# A nanobody against Variovorax nucleoside 2-deoxyribosyltransferase

A helical glutamate stands beside a patch of leucine, valine and alanine on the target, a nucleoside 2-deoxyribosyltransferase from Variovorax. The starting nanobody covers this patch with both its CDR loops and its framework. All structures and changes in binding described here come from computation, not experiment.

Target: MPTRPRVYLAGPDVFRPDAAEHFALMAAVCERLGLEALSPFDASINAGTSPHTIYAKNMELLRSAQGVVANLAPFRGAEPDSGTVFEVGVASALGLPVVGYGAKGVGVILVSAATLAPTAEDALQVMAGRLKS

Starting nanobody: EVQLVESGGGLVQPGGSLRLSCAASGGTVDYAIWGWFRQAPGKEREFVAAIIQDAGPGAYADSVKGRFTISADNSKNTAYLQMNSLKPEDTAVYYCAKQSDSGGVDWGQGTLVTVSS

This is the structural model for those sequences.
Amino acid sequence: MPTRPRVYLAGPDVFRPDAAEHFALMAAVCERLGLEALSPFDASINAGTSPHTIYAKNMELLRSAQGVVANLAPFRGAEPDSGTVFEVGVASALGLPVVGYGAKGVGVILVSAATLAPTAEDALQVMAGRLKS
Amino acid sequence: EVQLVESGGGLVQPGGSLRLSCAASGGTVDYAIWGWFRQAPGKEREFVAAIIQDAGPGAYADSVKGRFTISADNSKNTAYLQMNSLKPEDTAVYYCAKQSDSGGVDWGQGTLVTVSS
């Protein structure tokens, strides 16, 4: 039986030029905290990959997770990434713990669906405490 | 806004040691995720090491485990990479990275490490 809880790393970070490095840092921290990172980043995804295929892959990862850490920082405007907020909603409906970070003034539904932490490292530490105790 | 400055690169013989430093300014150090990455000529940038400042030991790529040690000093807002038993395949530009408070990654400009006889 695996002893490391699996945490899905939701966020628009997949769209960054340095996405691979971002998720490598997050995964290294997860490993140090006794968690297994489930990253939405996939080097095989390219401009020709359909949005449905990306969605299906992300839902499979999310359904296999024991928790979600979500980047809720503003993205392309004042609001968090809509895909990330959708995934928070799905995780909440599945009864998974959700910790969000980077949020700037979020609505009552998000603060009800997720615990908020100020930084990615704080969010991962909170998640580790919930899943390993 | 965080700025990262790497130092300590240089030319060293195989089997030698170097210590890299990364000084941060303009950010908070208390809950930072620090990382080191490297890029050899003609290759993709690769992960080397990461540490949470208040969480203890670092995590390492398999290729450097047992030879490299990442550490951090909160009072100086600085991270370090101690590199021992250096090999020619460790030759690369080494980049410091820091997870930002807003969810991004801040990068330094890099310091060159050359391992050659």

Numbering runs sequentially along each chain, without an antibody scheme. Substitutions are always in the binder, and each candidate is compared with the baseline, the best design so far.

## 1. A32G and I52M

In CDR1, A32 makes a backbone hydrogen bond to target E121, while I52 in CDR2 packs against target V29 and L33. With both replaced, predicted affinity increases greatly, and this becomes the baseline.

G32 only grazes E121, which now bonds to the backbone of binder Q53. M52 keeps the isoleucine's partners and adds target E121 and Q125. Its longer, flexible side chain may span the patch better, though neither substitution is tested alone.

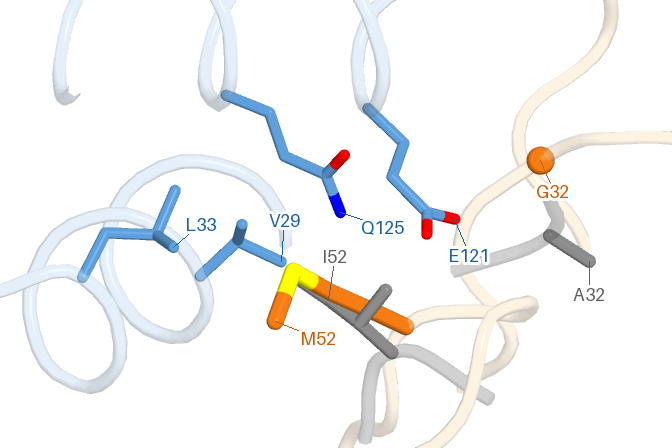
I52M and A32G near target V29, L33, E121 and Q125, with old side chains gray, new ones orange and target residues blue. The close-ups each come from a single predicted structure, whose polar contacts are dashed; the description keeps to bonds found in a majority of the models.

## 2. M52N and Q53Y

M52 lies against target V29, L33, E121 and Q125, and Q53 bonds to E121 through its backbone. The pair is predicted to be very harmful and is dropped.

No reliable pose emerges. A short polar asparagine probably suits the hydrophobic patch poorly, but the bulky tyrosine could also be responsible.

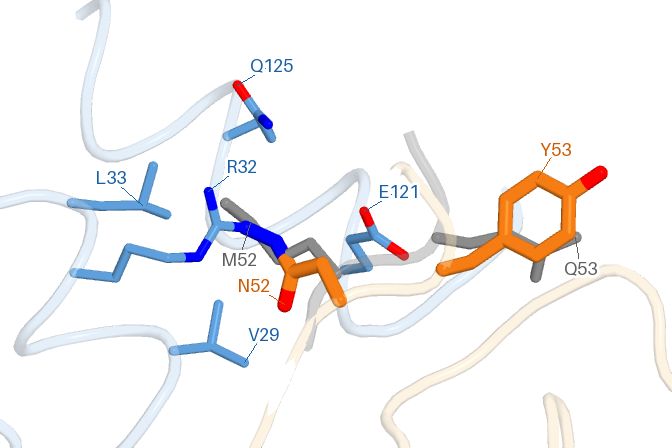
M52N and Q53Y with target V29, R32, L33, E121 and Q125.

## 3. G32K

G32 has only a faint contact with target E121. The lysine candidate ranks worse, so glycine stays.

K32 packs against E121, but binder Q53 loses its backbone bond there. Despite the complementary charge, a long side chain seems to get in the way.

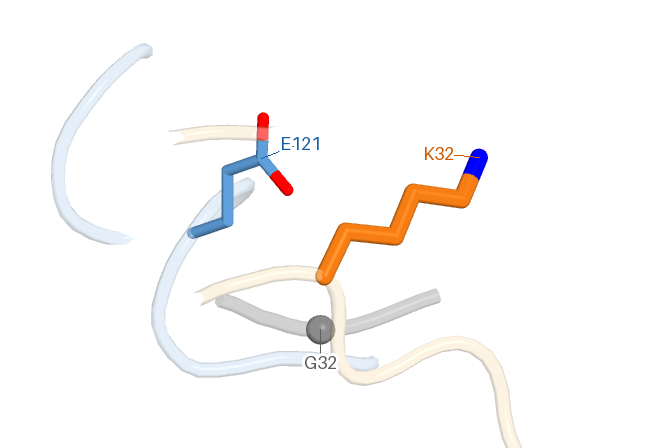
G32K beside target E121.

## 4. G32L

The same glycine at the edge of target E121 now becomes leucine. This is expected to hurt badly and is not kept.

The model cannot place the binder confidently. Together with the lysine result, this suggests little room at this position.

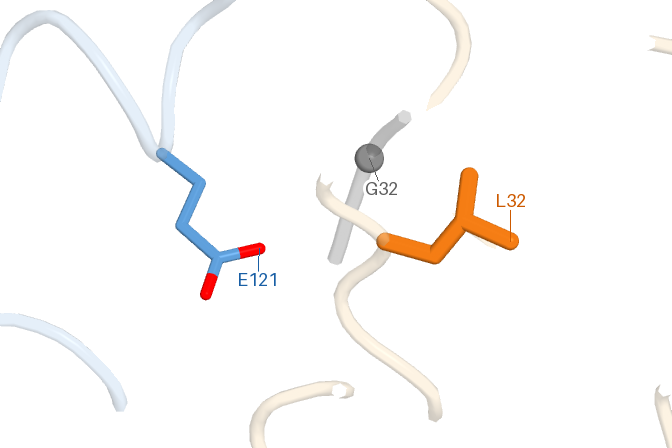
G32L beside target E121.

## 5. P57Q

P57 in CDR2 rests on target R32. Glutamine is predicted to be helpful and joins the baseline.

Q57 keeps that packing and adds a hydrogen bond to R32, although binder D54 now sits near the like-charged target D122. Removing the rigid proline may let the loop settle against the arginine, with the bond a possible bonus.

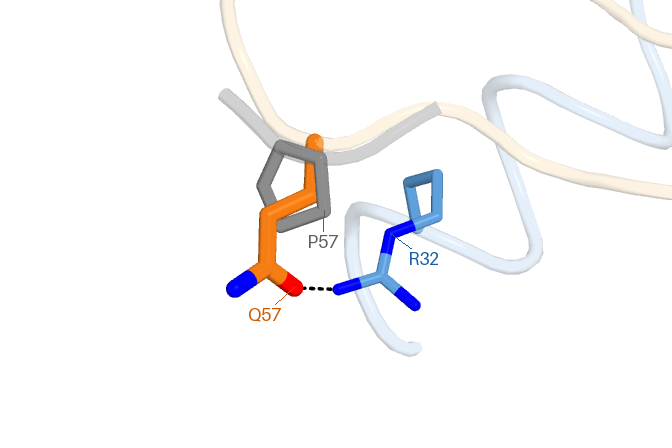
P57Q beside target R32.

## 6. V105L

V105 in CDR3 packs against target H22 and L25. With leucine, predicted affinity increases, and the substitution is carried forward.

L105 contacts target E21 and H22, while framework F37 and F47 lose their packing on target A24. The extra reach may give a better fit along this helix.

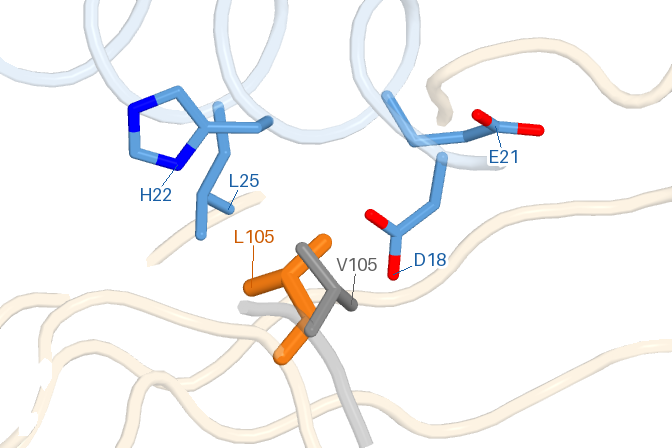
V105L with target D18, E21, H22 and L25.

## 7. G32S

Serine replaces G32, which still just brushes target E121. The change is predicted to be harmless but no improvement, so the baseline stands.

S32 is equally peripheral, and binder D54 gains a hydrogen bond to target Q125. A small side chain apparently fits where lysine and leucine do not.

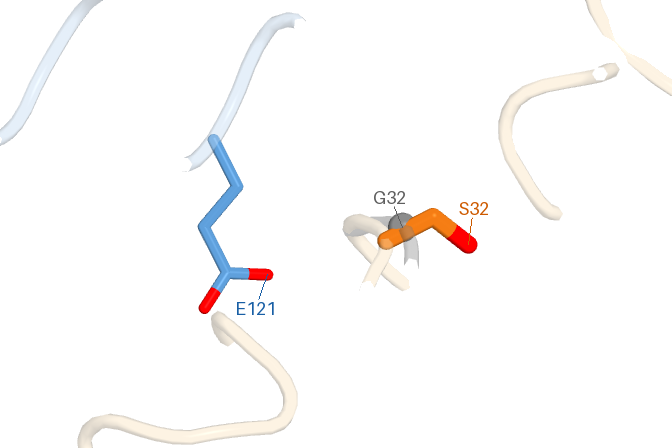
G32S beside target E121.

## 8. W34F, M52L and S102Q

W34 in CDR1 grazes target L25, M52 packs against target V29, L33 and E121, and S102 in CDR3 skims target N71 and A73. The candidate ranks about level and is set aside.

F34 and L52 keep their predecessors' contacts, while Q102 finds no steady partner. Binder A55 gains a backbone bond to E121, and Q57 loses its bond to target R32. Leucine seems able to cover the same patch as methionine, at least in this combination.

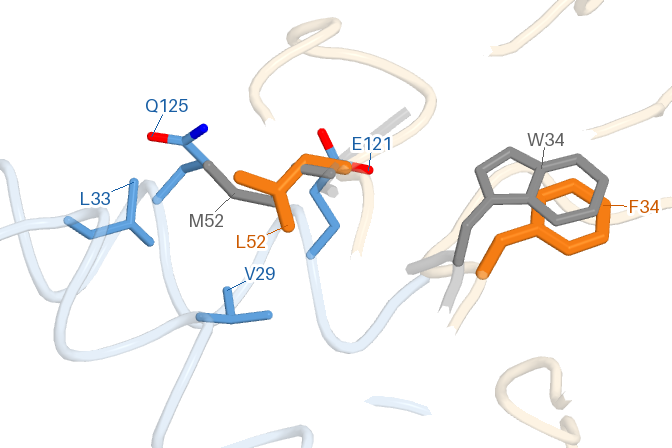
M52L and W34F with target V29, L33, E121 and Q125.

## 9. G35P and G104N

G35 in CDR1 lightly touches target L25, as G104 in CDR3 does target R16. Predicted affinity decreases sharply, and both glycines are retained.

There is no trustworthy pose to inspect. Proline could distort the strand beneath CDR1, or asparagine could crowd CDR3, but the effects cannot be separated.

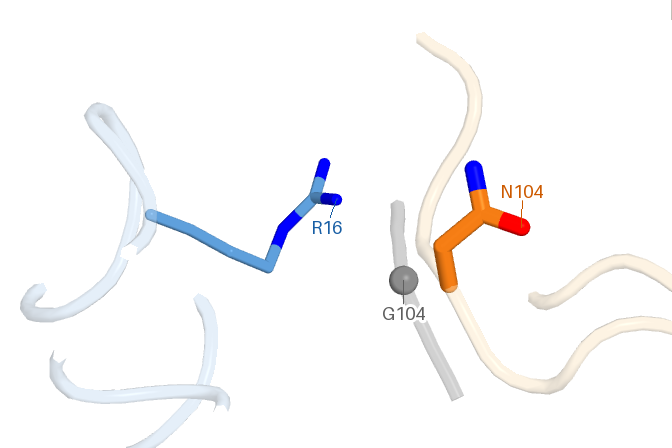
G104N near target R16, with the variant laid onto the earlier design's pose.

## 10. S102T

Binder S102 makes glancing contact with target N71 and A73. Threonine leaves predicted affinity essentially unchanged and is not adopted.

T102 only brushes A73, so its extra methyl group probably has little to pack against.

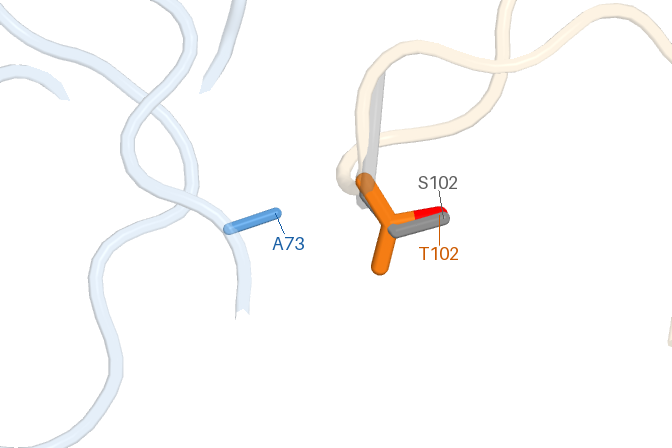
S102T beside target A73.

## 11. A55N, G58A and Q99V

In CDR2, A55 has no steady partner and G58 grazes target R32. In CDR3, Q99 lightly touches target H22, L25, M26 and A120. Together the substitutions are expected to help, and all enter the baseline.

N55 skims target E121 and Q125, A58 makes a backbone bond to R32, and V99 brushes L25 and A120. Binder M52 gains packing on R32 and binder G104 a backbone bond to target D13, while Q57 loses its bond to R32. Valine may suit these largely nonpolar surroundings better than glutamine, but no single change can take the credit.

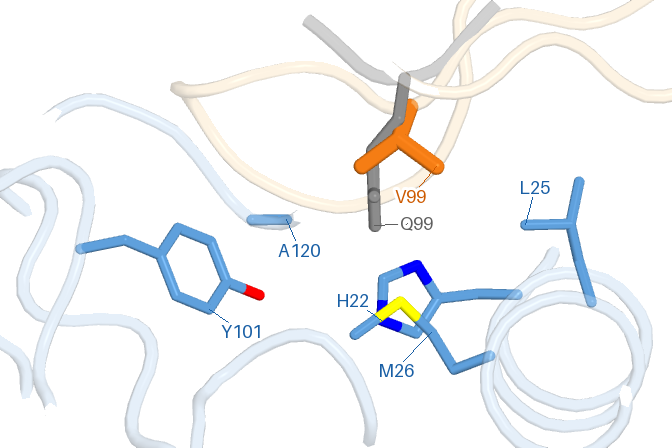
Q99V with target H22, L25, M26, Y101 and A120.

## 12. D101E

D101 in CDR3 sits loosely against target N71, A73, G102, P118 and T119. Glutamate is predicted to be neutral, so aspartate remains.

E101 grazes target A73, G102 and K104. The backbones of binder S102 and G103 gain bonds to target N71 and H22 respectively, while binder G104 loses its bond to target D13. The loop appears to trade similar interactions.

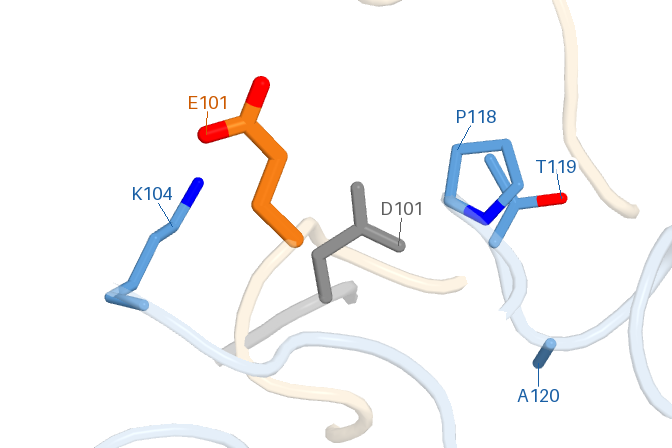
D101E with target K104, P118, T119 and A120.

## 13. I33F

I33 in CDR1 packs against target L25, V29 and E121. The phenylalanine candidate ranks far worse and is discarded.

The pose shifts, leaving F33 without a steady contact. Binder F37 loses target L25, M52 loses target R32, and G104 loses its bond to target D13. The ring is probably too large for the space isoleucine fills.

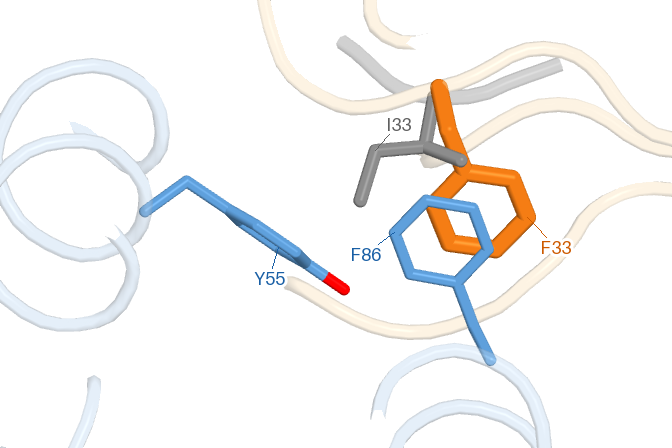
I33F with target Y55 and F86, with the old binder laid onto the new pose.

## 14. D101R

Arginine reverses the charge of binder D101, in its loose contact with target N71, A73, G102, P118 and T119. Predicted affinity holds steady, as does the baseline.

R101 approaches the like-charged target K104, and binder G104 gains a backbone bond to target H22. Since either charge is tolerated, this position likely contributes little.

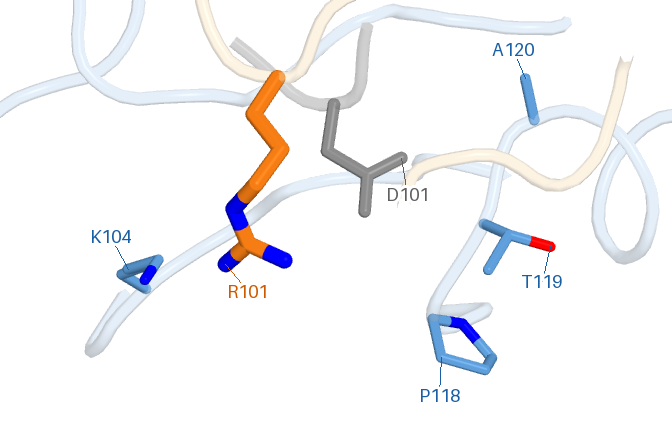
D101R with target K104, P118, T119 and A120.

## 15. N55S and Q57I

N55 brushes target E121 and Q125, and Q57 packs against target R32. The pair is predicted to be harmless, with no gain to carry forward.

S55 bonds to E121 through both backbone and side chain, and I57 still lies on R32. Binder M52 swaps R32 for Q125, and I33 loses target V29. Gains and losses may cancel, and position 57 does not appear to need a polar side chain.

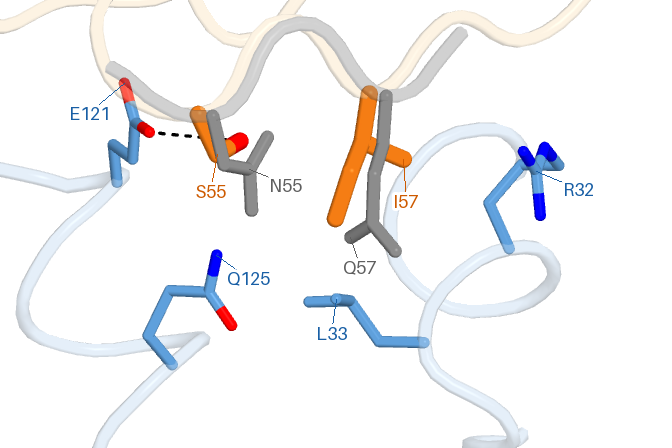
Q57I and N55S with target R32, L33, E121 and Q125.

## 16. N55R

N55, at the fringe of target E121 and Q125, becomes arginine. The candidate ranks about the same and is not kept.

R55 makes a backbone bond to E121 and both bonds to and packs against Q125, which also gains a bond from binder Q57. These added contacts do not explain the flat result.

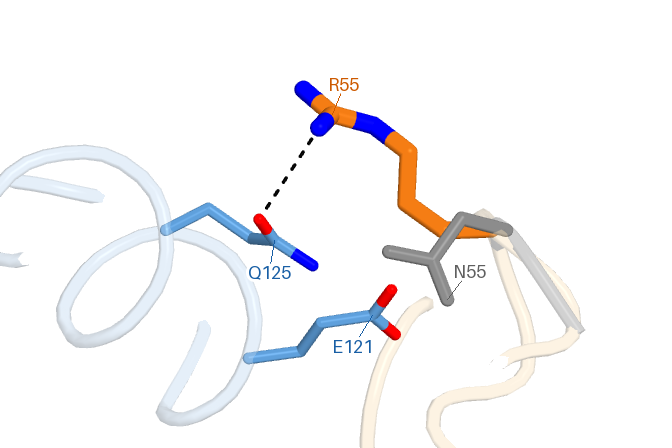
N55R with target E121 and Q125.

## The resulting design

Candidate 11 is the best overall, carrying A32G, I52M, A55N, P57Q, G58A, Q99V and V105L. It ranks far better than the start, and its predicted interface is confident.

Final nanobody: EVQLVESGGGLVQPGGSLRLSCAASGGTVDYGIWGWFRQAPGKEREFVAAIMQDNGQAAYADSVKGRFTISADNSKNTAYLQMNSLKPEDTAVYYCAKVSDSGGLDWGQGTLVTVSS

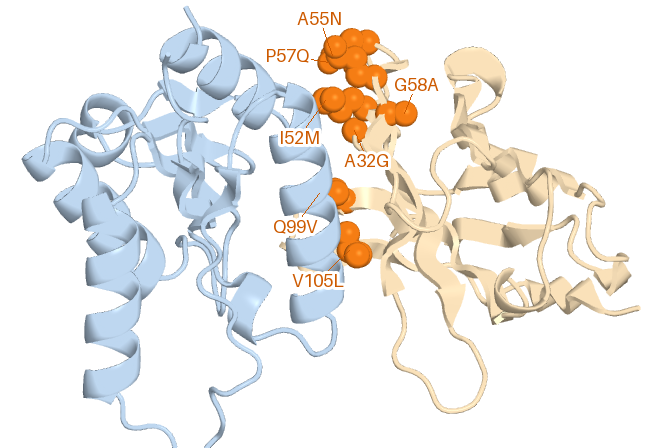
The whole final complex, with the target pale blue, the binder pale orange and side chains that differ from the start as orange spheres.

## What this target wants

The predictions favor aliphatic side chains over target L25, V29 and L33: isoleucine at binder position 33, and methionine or perhaps leucine at 52. Leucine is preferred to valine at 105, against target E21 and H22.

Target E121 and R32 are held partly by the CDR2 backbone, E121 through binder Q53 and D54, and R32 through A58. Glutamine beats proline at 57, and binder position 32 is best kept small, as glycine or serine. Framework F37 and F47 pack along the helix bearing target L25, binder R45 forms a salt bridge with target E21, and W107 bonds to target D18, though none of these was varied.

The predictions argue against large side chains at binder position 32 and phenylalanine at 33, and against the pairs M52N with Q53Y and G35P with G104N. Binder positions 55, 101 and 102 tolerate change, but extra hydrogen bonds at these margins bring no predicted gain.